The surface this binder covers is a stretch of β-sheet, with a helix on one side and loops around the rim, where hydrophobic side chains lie among acidic and basic ones. It belongs to [ribosomal protein bS18]-alanine N-acetyltransferase from Streptococcus, and the binder is a helical minibinder of 71 residues. None of these binders has been made or assayed, so the structures and binding effects are all predictions.

Target sequence: MIEVEEYRGQEELAPALYEILADVYTTSPWTVEQMERDLVQPETVYYLAKQGGDILGFLAVQQLADELEILQIAVKKDAQGQGIAGSLLDCIKSFAGSVFLEVRASNQRAKGLYERYGFEEIGRRKGYYHGPVEDAIVMKREKDER

Starting binder: MTMLETVLDEIAEEVGLSEEQKEALREQMEKDKEEFEALDEAAESGEDYERVFKVGYALGLHAIHRMLLAQ

In silico complex, binder last:
Amino acid sequence: MIEVEEYRGQEELAPALYEILADVYTTSPWTVEQMERDLVQPETVYYLAKQGGDILGFLAVQQLADELEILQIAVKKDAQGQGIAGSLLDCIKSFAGSVFLEVRASNQRAKGLYERYGFEEIGRRKGYYHGPVEDAIVMKREKDER
Amino acid sequence: MTMLETVLDEIAEEVGLSEEQKEALREQMEKDKEEFEALDEAAESGEDYERVFKVGYALGLHAIHRMLLAQ
């Protein structure tokens, strides 16, 4: 059974999360040391997808006032296709403020997932990604105005 | 006023940054100066200003993360 939980600082996670990034990307966007620093920032929140004590994926977000940016969402390659990314996004579904993210222009599956979660494309960052070089699509989920 | 300065002022107000933090954020945002200048050109050419501003705001949020990681 796959369970999603918020990281509470009880264990040293940086190496495990780094391994997920290294599995998913050709070059990890963060070093282990950067992961360690980010895990203790009061503005960041990490959500973990686990199965039997193994971390299969995570969602890292930065919250500033009523704005939230998705910093990383990653699922191990051998665990993809099981709805884990959606389960991680469910953790921020009730956030009332605006949410921002970037996604590779070519990643139609991820873009489709984000659209189902209320995100809309608002712009593009030229050459933002590397390995290979690719534009990022900037997406925003508008704040809840209830 | 430039998109960079407009976004910087807005984020500083929304987050409640000190003047020292605001200058640190400016330094990080200056690393994306060419992107902010492209947004200025888009706004001048008649693109929807609200949409252009939203992209600029996203760039500013990313710069805050870089600022926090640099500490």

Most of the starting interface comes from the binder's third helix. Its early turns lie against target Ile122, its middle crosses target Phe100, and its end reaches target Trp30, Arg37 and Asp38. The second helix offers Asp32 and Glu35 to target Arg125, while the first passes the target loop around Asp66. Each mutant is made from, and compared with, the working design, meaning the best sequence so far.

L69A weakens predicted binding relative to the start. Binder Leu69, near the end of the third helix, rests against target Arg37 and Asp38 and has a backbone hydrogen bond to Arg37. The alanine mutant cannot be placed reliably, so lost side-chain coverage is only a plausible explanation. Leucine stays.

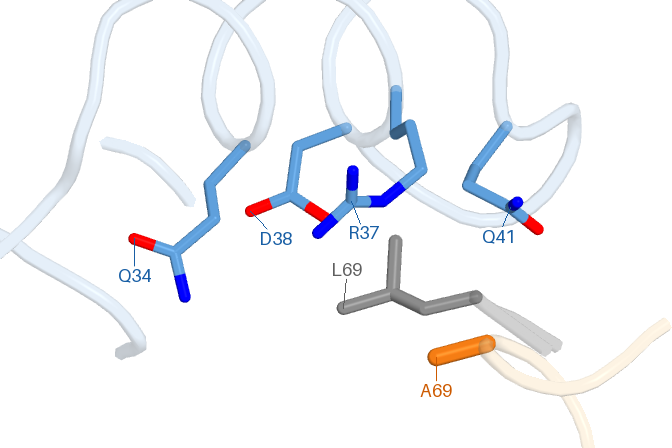
L69A beside target Gln34, Arg37, Asp38 and Gln41, with the old side chain in gray, the new one in orange and target residues in blue. Each close-up shows one of several predicted models, with close polar atoms joined by dashes; the text follows the consensus of the predictions, so the two can differ.

With Y57F, predicted binding is stronger, and the change enters the working design. Either ring, midway along the third helix, lies against target Glu67 and Phe100, and binder Glu14 now touches Glu67 as well. The tyrosine hydroxyl has no hydrogen-bond partner on the target, so removing it may spare the cost of drawing a polar group out of water.

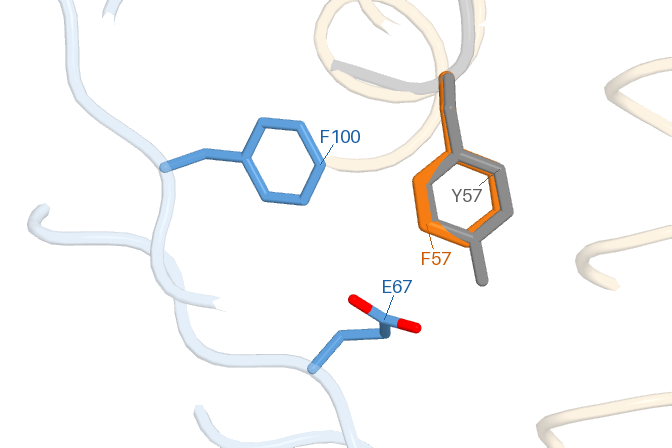
Y57F with target Glu67 and Phe100.

L59I strengthens predicted binding and is kept. Both isomers contact target Arg125 from the third helix, while binder His62 loses its packing against target Tyr128. Isoleucine branches closer to the backbone and may fit the space better, but the contacts do not explain the gain.

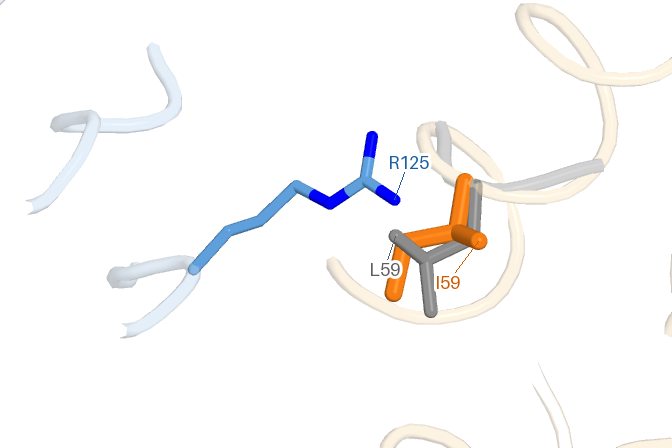
L59I next to target Arg125.

The H65R mutant is predicted to bind more weakly, so histidine remains. Binder His65, on the third helix, nestles among target Trp30, Gln62 and Leu71 and hydrogen-bonds to Asp38. Arginine makes a salt bridge to Asp38 and still touches Trp30 and Leu71, but loses Gln62. A compact ring seems to suit this partly hydrophobic site better than a long, charged chain.

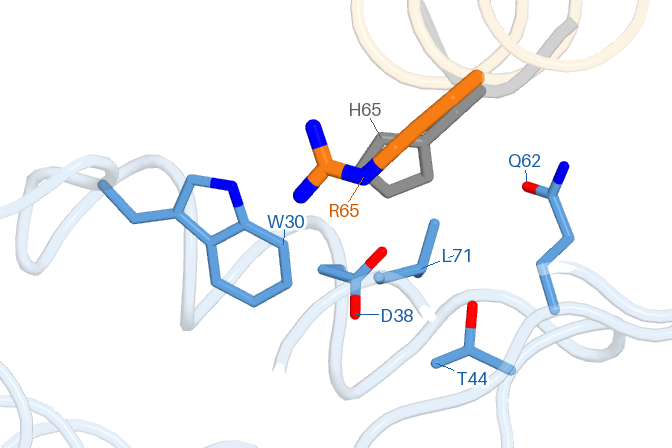
H65R among target Trp30, Asp38, Gln62 and Leu71.

K54S gives stronger predicted binding and joins the working design. Binder Lys54, early in the third helix, forms a salt bridge with target Glu142 but also sits near the positive charge of target Lys140. Serine gives up the bridge and hydrogen-bonds to Lys140, and binder Glu35 gains packing against target Arg125. Replacing a repulsion with a hydrogen bond probably outweighs the lost ion pair.

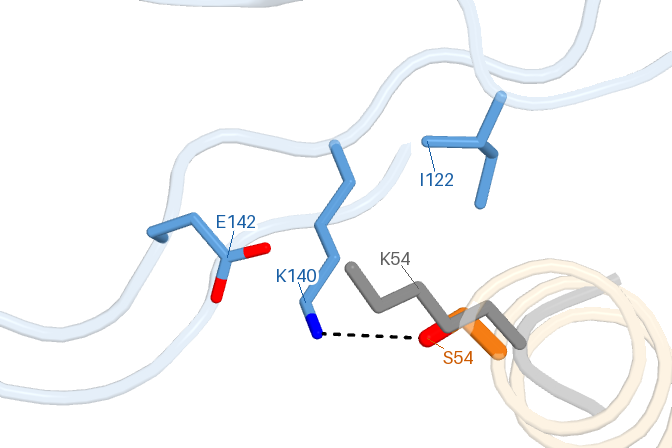
K54S with target Ile122, Lys140 and Glu142.

Predicted binding is far weaker with F57R. Arginine forms a salt bridge to target Glu67, but the packing that binder Phe57 had against Glu67 and Phe100 disappears. Taken with the tyrosine result, this suggests that the site rewards a nonpolar ring more than a matching charge. Phenylalanine is retained.

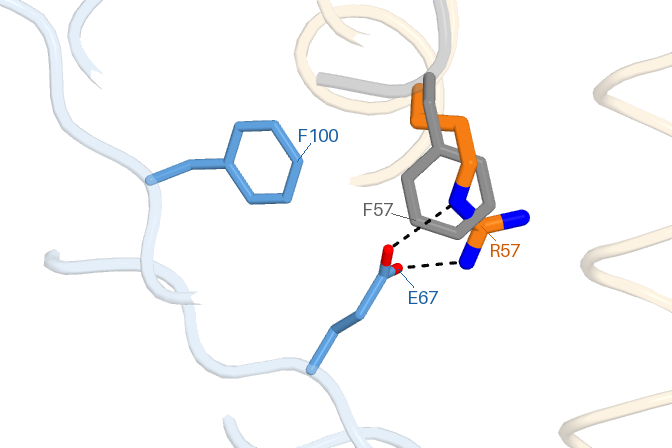
F57R beside target Glu67 and Phe100.

L69Y makes predicted binding weaker and is dropped. Where leucine fits against target Arg37 and Asp38, tyrosine only grazes Arg37, and binder Leu61 loses a backbone hydrogen bond to target Gln62. The larger, rigid ring apparently cannot settle against the target helix in the same way.

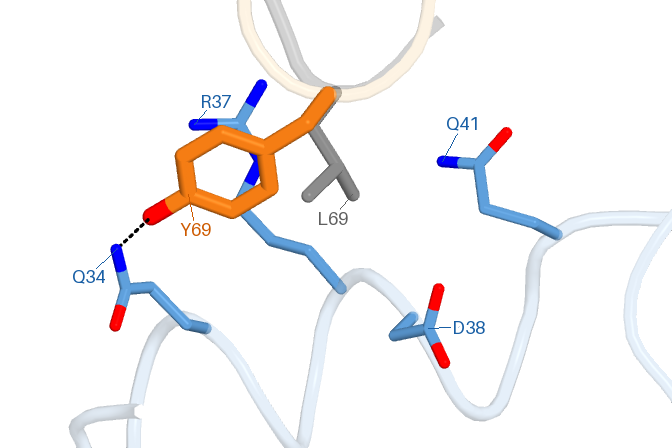
L69Y near target Gln34, Arg37, Asp38 and Gln41.

For E35D the prediction is stronger binding, and aspartate is carried forward. Both acids reach from the second helix to lie against target Arg125 and form a salt bridge with it. Farther away, binder Leu69 regains its backbone hydrogen bond to target Arg37. The local contacts do not distinguish the two acids, though a shorter side chain may lose less freedom in making the same ion pair.

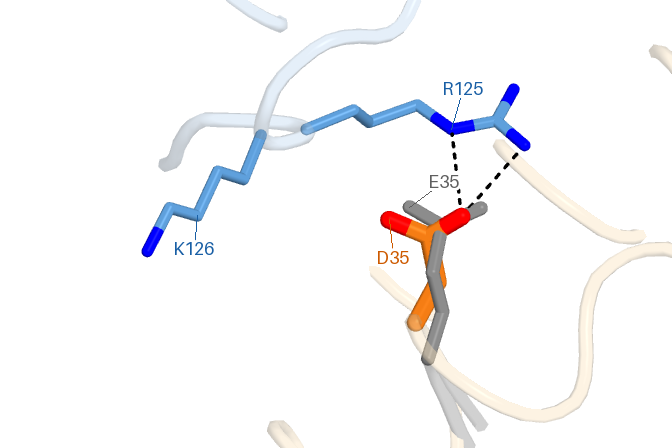
E35D with target Arg125 and Lys126.

D35N leaves predicted binding much weaker, and Asp35 stays in the binder. Asparagine still touches target Arg125, but it trades the salt bridge for a hydrogen bond to the backbone of target Lys126. Since the two side chains are nearly the same size, the likely cause is a loss of charge that the new bond does not repay.

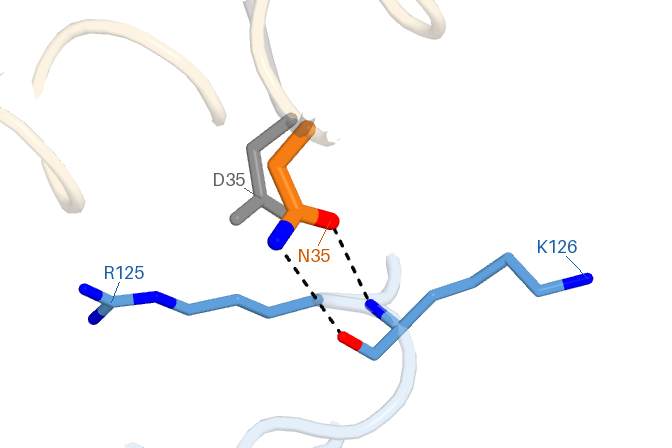
D35N alongside target Arg125 and Lys126.

E14F is predicted to weaken binding and is set aside. Binder Glu14, on the first helix, touches target Glu67 despite their like charges. Phenylalanine removes that repulsion and spreads across target Ala65, Asp66 and Glu67, which looks attractive on paper. However, binder Leu61 loses its contact with Glu67, and this acidic edge may be a poor home for a hydrophobic ring.

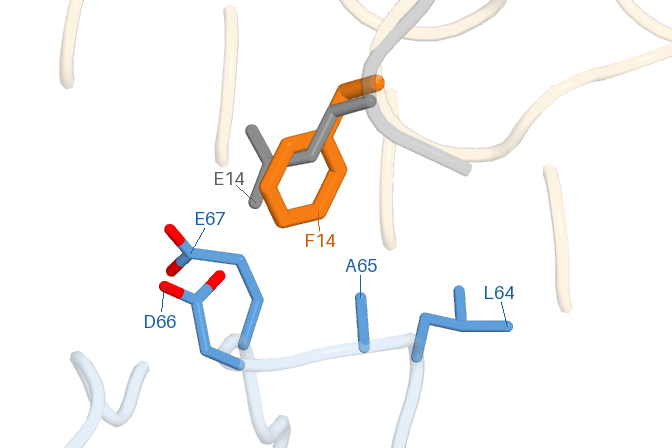
E14F by target Leu64, Ala65, Asp66 and Glu67.

Weaker predicted binding follows from I59Y, so isoleucine is kept. Tyrosine still meets target Arg125, but binder Asp35 loses its packing against that arginine. The bulkier ring may disturb the way the second and third helices share Arg125, and a new contact between binder Glu14 and target Ala65 evidently does not compensate.

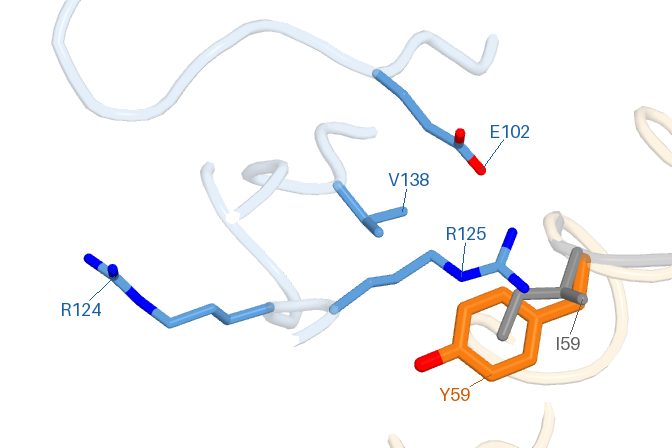
I59Y with target Glu102, Arg124, Arg125 and Val138.

The L69H mutant has weaker predicted binding and is not adopted. Histidine maintains contact with target Arg37 and Asp38, reaches Gln34 and hydrogen-bonds to Asp38, while the backbone hydrogen bond to Arg37 is lost. That bond, or leucine's nonpolar shape, may be worth more than the added polar contacts.

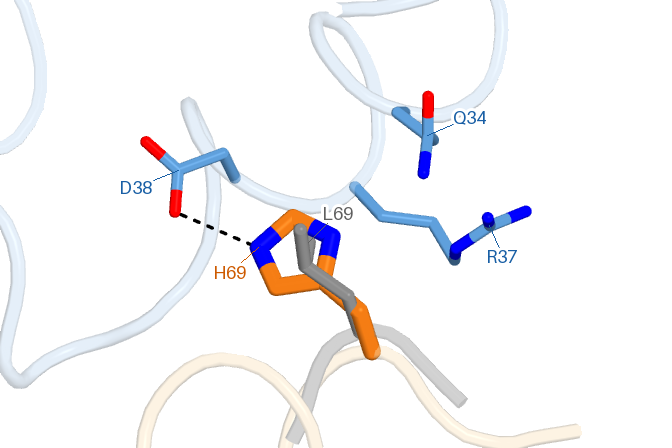
L69H against target Gln34, Arg37 and Asp38.

With D35W, predicted binding is essentially unchanged, and the working design keeps aspartate. Tryptophan loses the salt bridge but lies against target Arg125 and Tyr128 and hydrogen-bonds to the backbone of Lys126. Asparagine makes that backbone bond too and fares badly, so it is probably the broad indole surface that makes up for the missing charge.

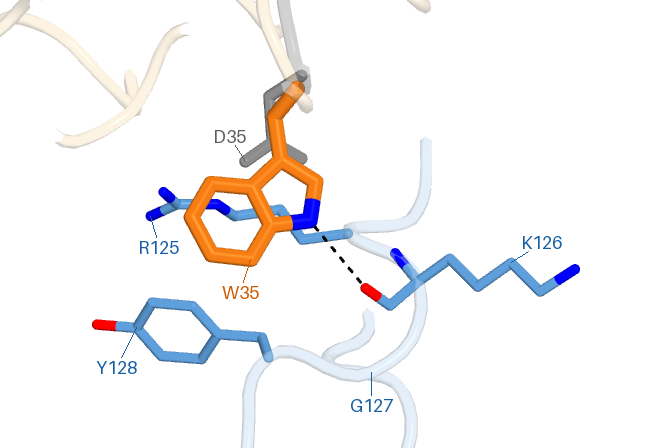
D35W with target Arg125, Lys126, Gly127 and Tyr128.

V55Y weakens predicted binding, leaving valine in place. Binder Val55, on the third helix, touches only target Ile122. Tyrosine extends from Ile122 through Arg125, reaches Val138 and hydrogen-bonds to the backbone of Arg124. As with I59Y, though, binder Asp35 loses its packing against Arg125, so the wider footprint may come at the expense of a better arrangement next door.

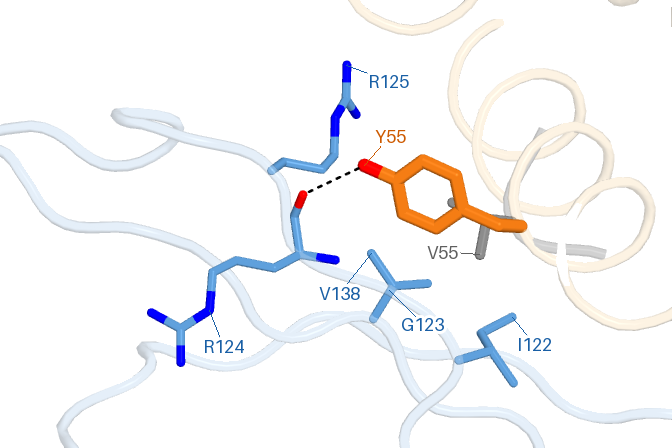
V55Y along target Ile122, Gly123, Arg124, Arg125 and Val138.

Binding is predicted to be weaker with D32Q, which is discarded. The salt bridge from binder Asp32, on the second helix, to target Arg125 becomes a hydrogen bond from a neutral amide, and binder Asp35 again loses packing there. A charged partner at position 32 probably helps hold the arginine in place, although glutamine's extra length could also matter.

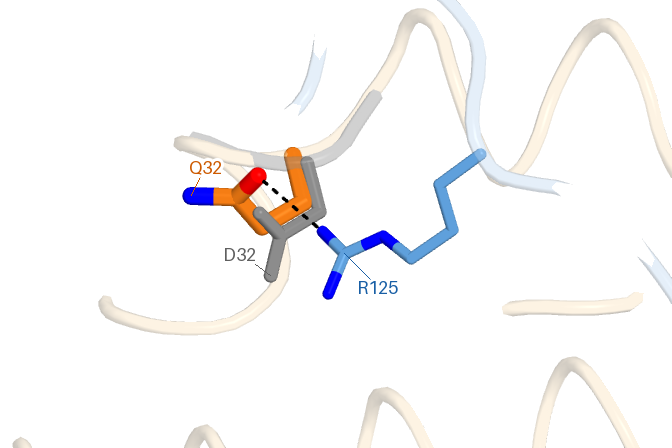
D32Q facing target Arg125.

H65R, now made in a working design that has since acquired K54S and E35D, gives far weaker predicted binding. Arginine again touches target Trp30 and Leu71 and forms a salt bridge with Asp38, but lacks histidine's packing against Asp38. The effects spread: binder Val15 loses contact with target Leu64, binder Asp35 its packing against target Arg125, and binder Leu61 its backbone hydrogen bond to target Gln62. Together with new contacts to target Glu102 and Gln41, this suggests that the binder shifts to accommodate the longer side chain. Histidine stays.

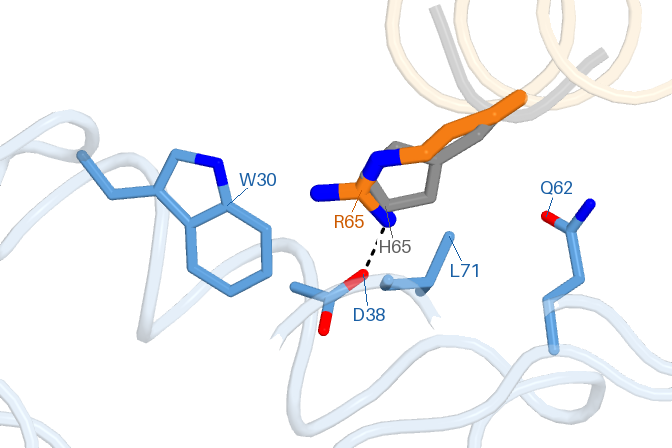
H65R with target Trp30, Asp38, Gln62 and Leu71.

L69R results in weaker predicted binding and is not kept. Arginine pairs with target Asp38 but gives up leucine's close fit against Arg37 and Asp38, along with the backbone hydrogen bond. As at binder position 57, a new salt bridge seems a poor exchange for existing packing.

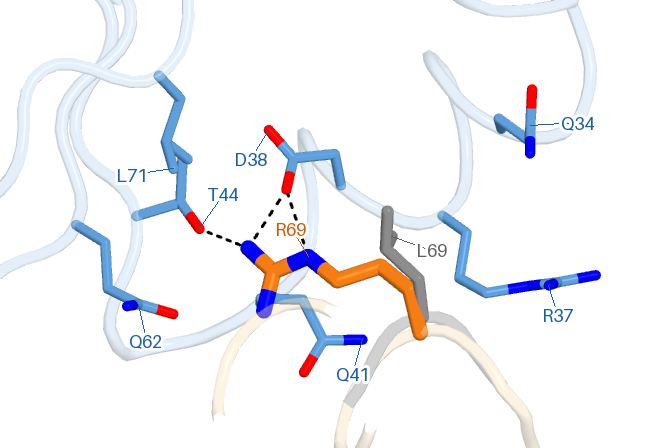
L69R near target Gln34, Arg37, Asp38 and Gln41.

The best design of the series is Y57F+L59I+K54S+E35D. Its predicted binding is far stronger than that of the start, and its interface is modelled with confidence.

Final binder: MTMLETVLDEIAEEVGLSEEQKEALREQMEKDKEDFEALDEAAESGEDYERVFSVGFAIGLHAIHRMLLAQ

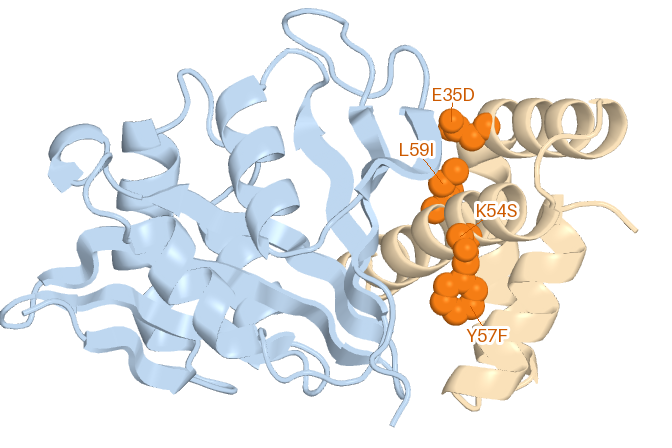
The whole final complex, with the target in pale blue, the binder in pale orange and the side chains changed by Y57F+L59I+K54S+E35D as orange spheres.

The predictions favor a binder that lays one closely fitting helix across this target's sheet. That means phenylalanine at 57 against target Phe100 and Glu67, histidine at 65 among target Trp30, Asp38 and Leu71, and leucine at 69 against the target helix. Compact branched residues are preferred at 55 and 59, valine by target Ile122 and isoleucine by target Arg125. At 54, a small neutral serine does better than lysine near target Lys140, although its hydrogen bond does not persist in the final model. Binder Arg51, Ala58, Leu61, His62, Ile64 and Leu68 also line the interface, but their preferences are untested.

From the second helix, the predictions favor short acids at 32 and 35 around target Arg125, with tryptophan a comparable alternative at 35. They argue against neutral amides in place of those acids, tyrosine at 55 or 59, phenylalanine at 14, and alanine or polar rings at 69. They also disfavor arginine at 57, 65 or 69, where it finds an acid on the target each time but gives up packing that appears to matter more.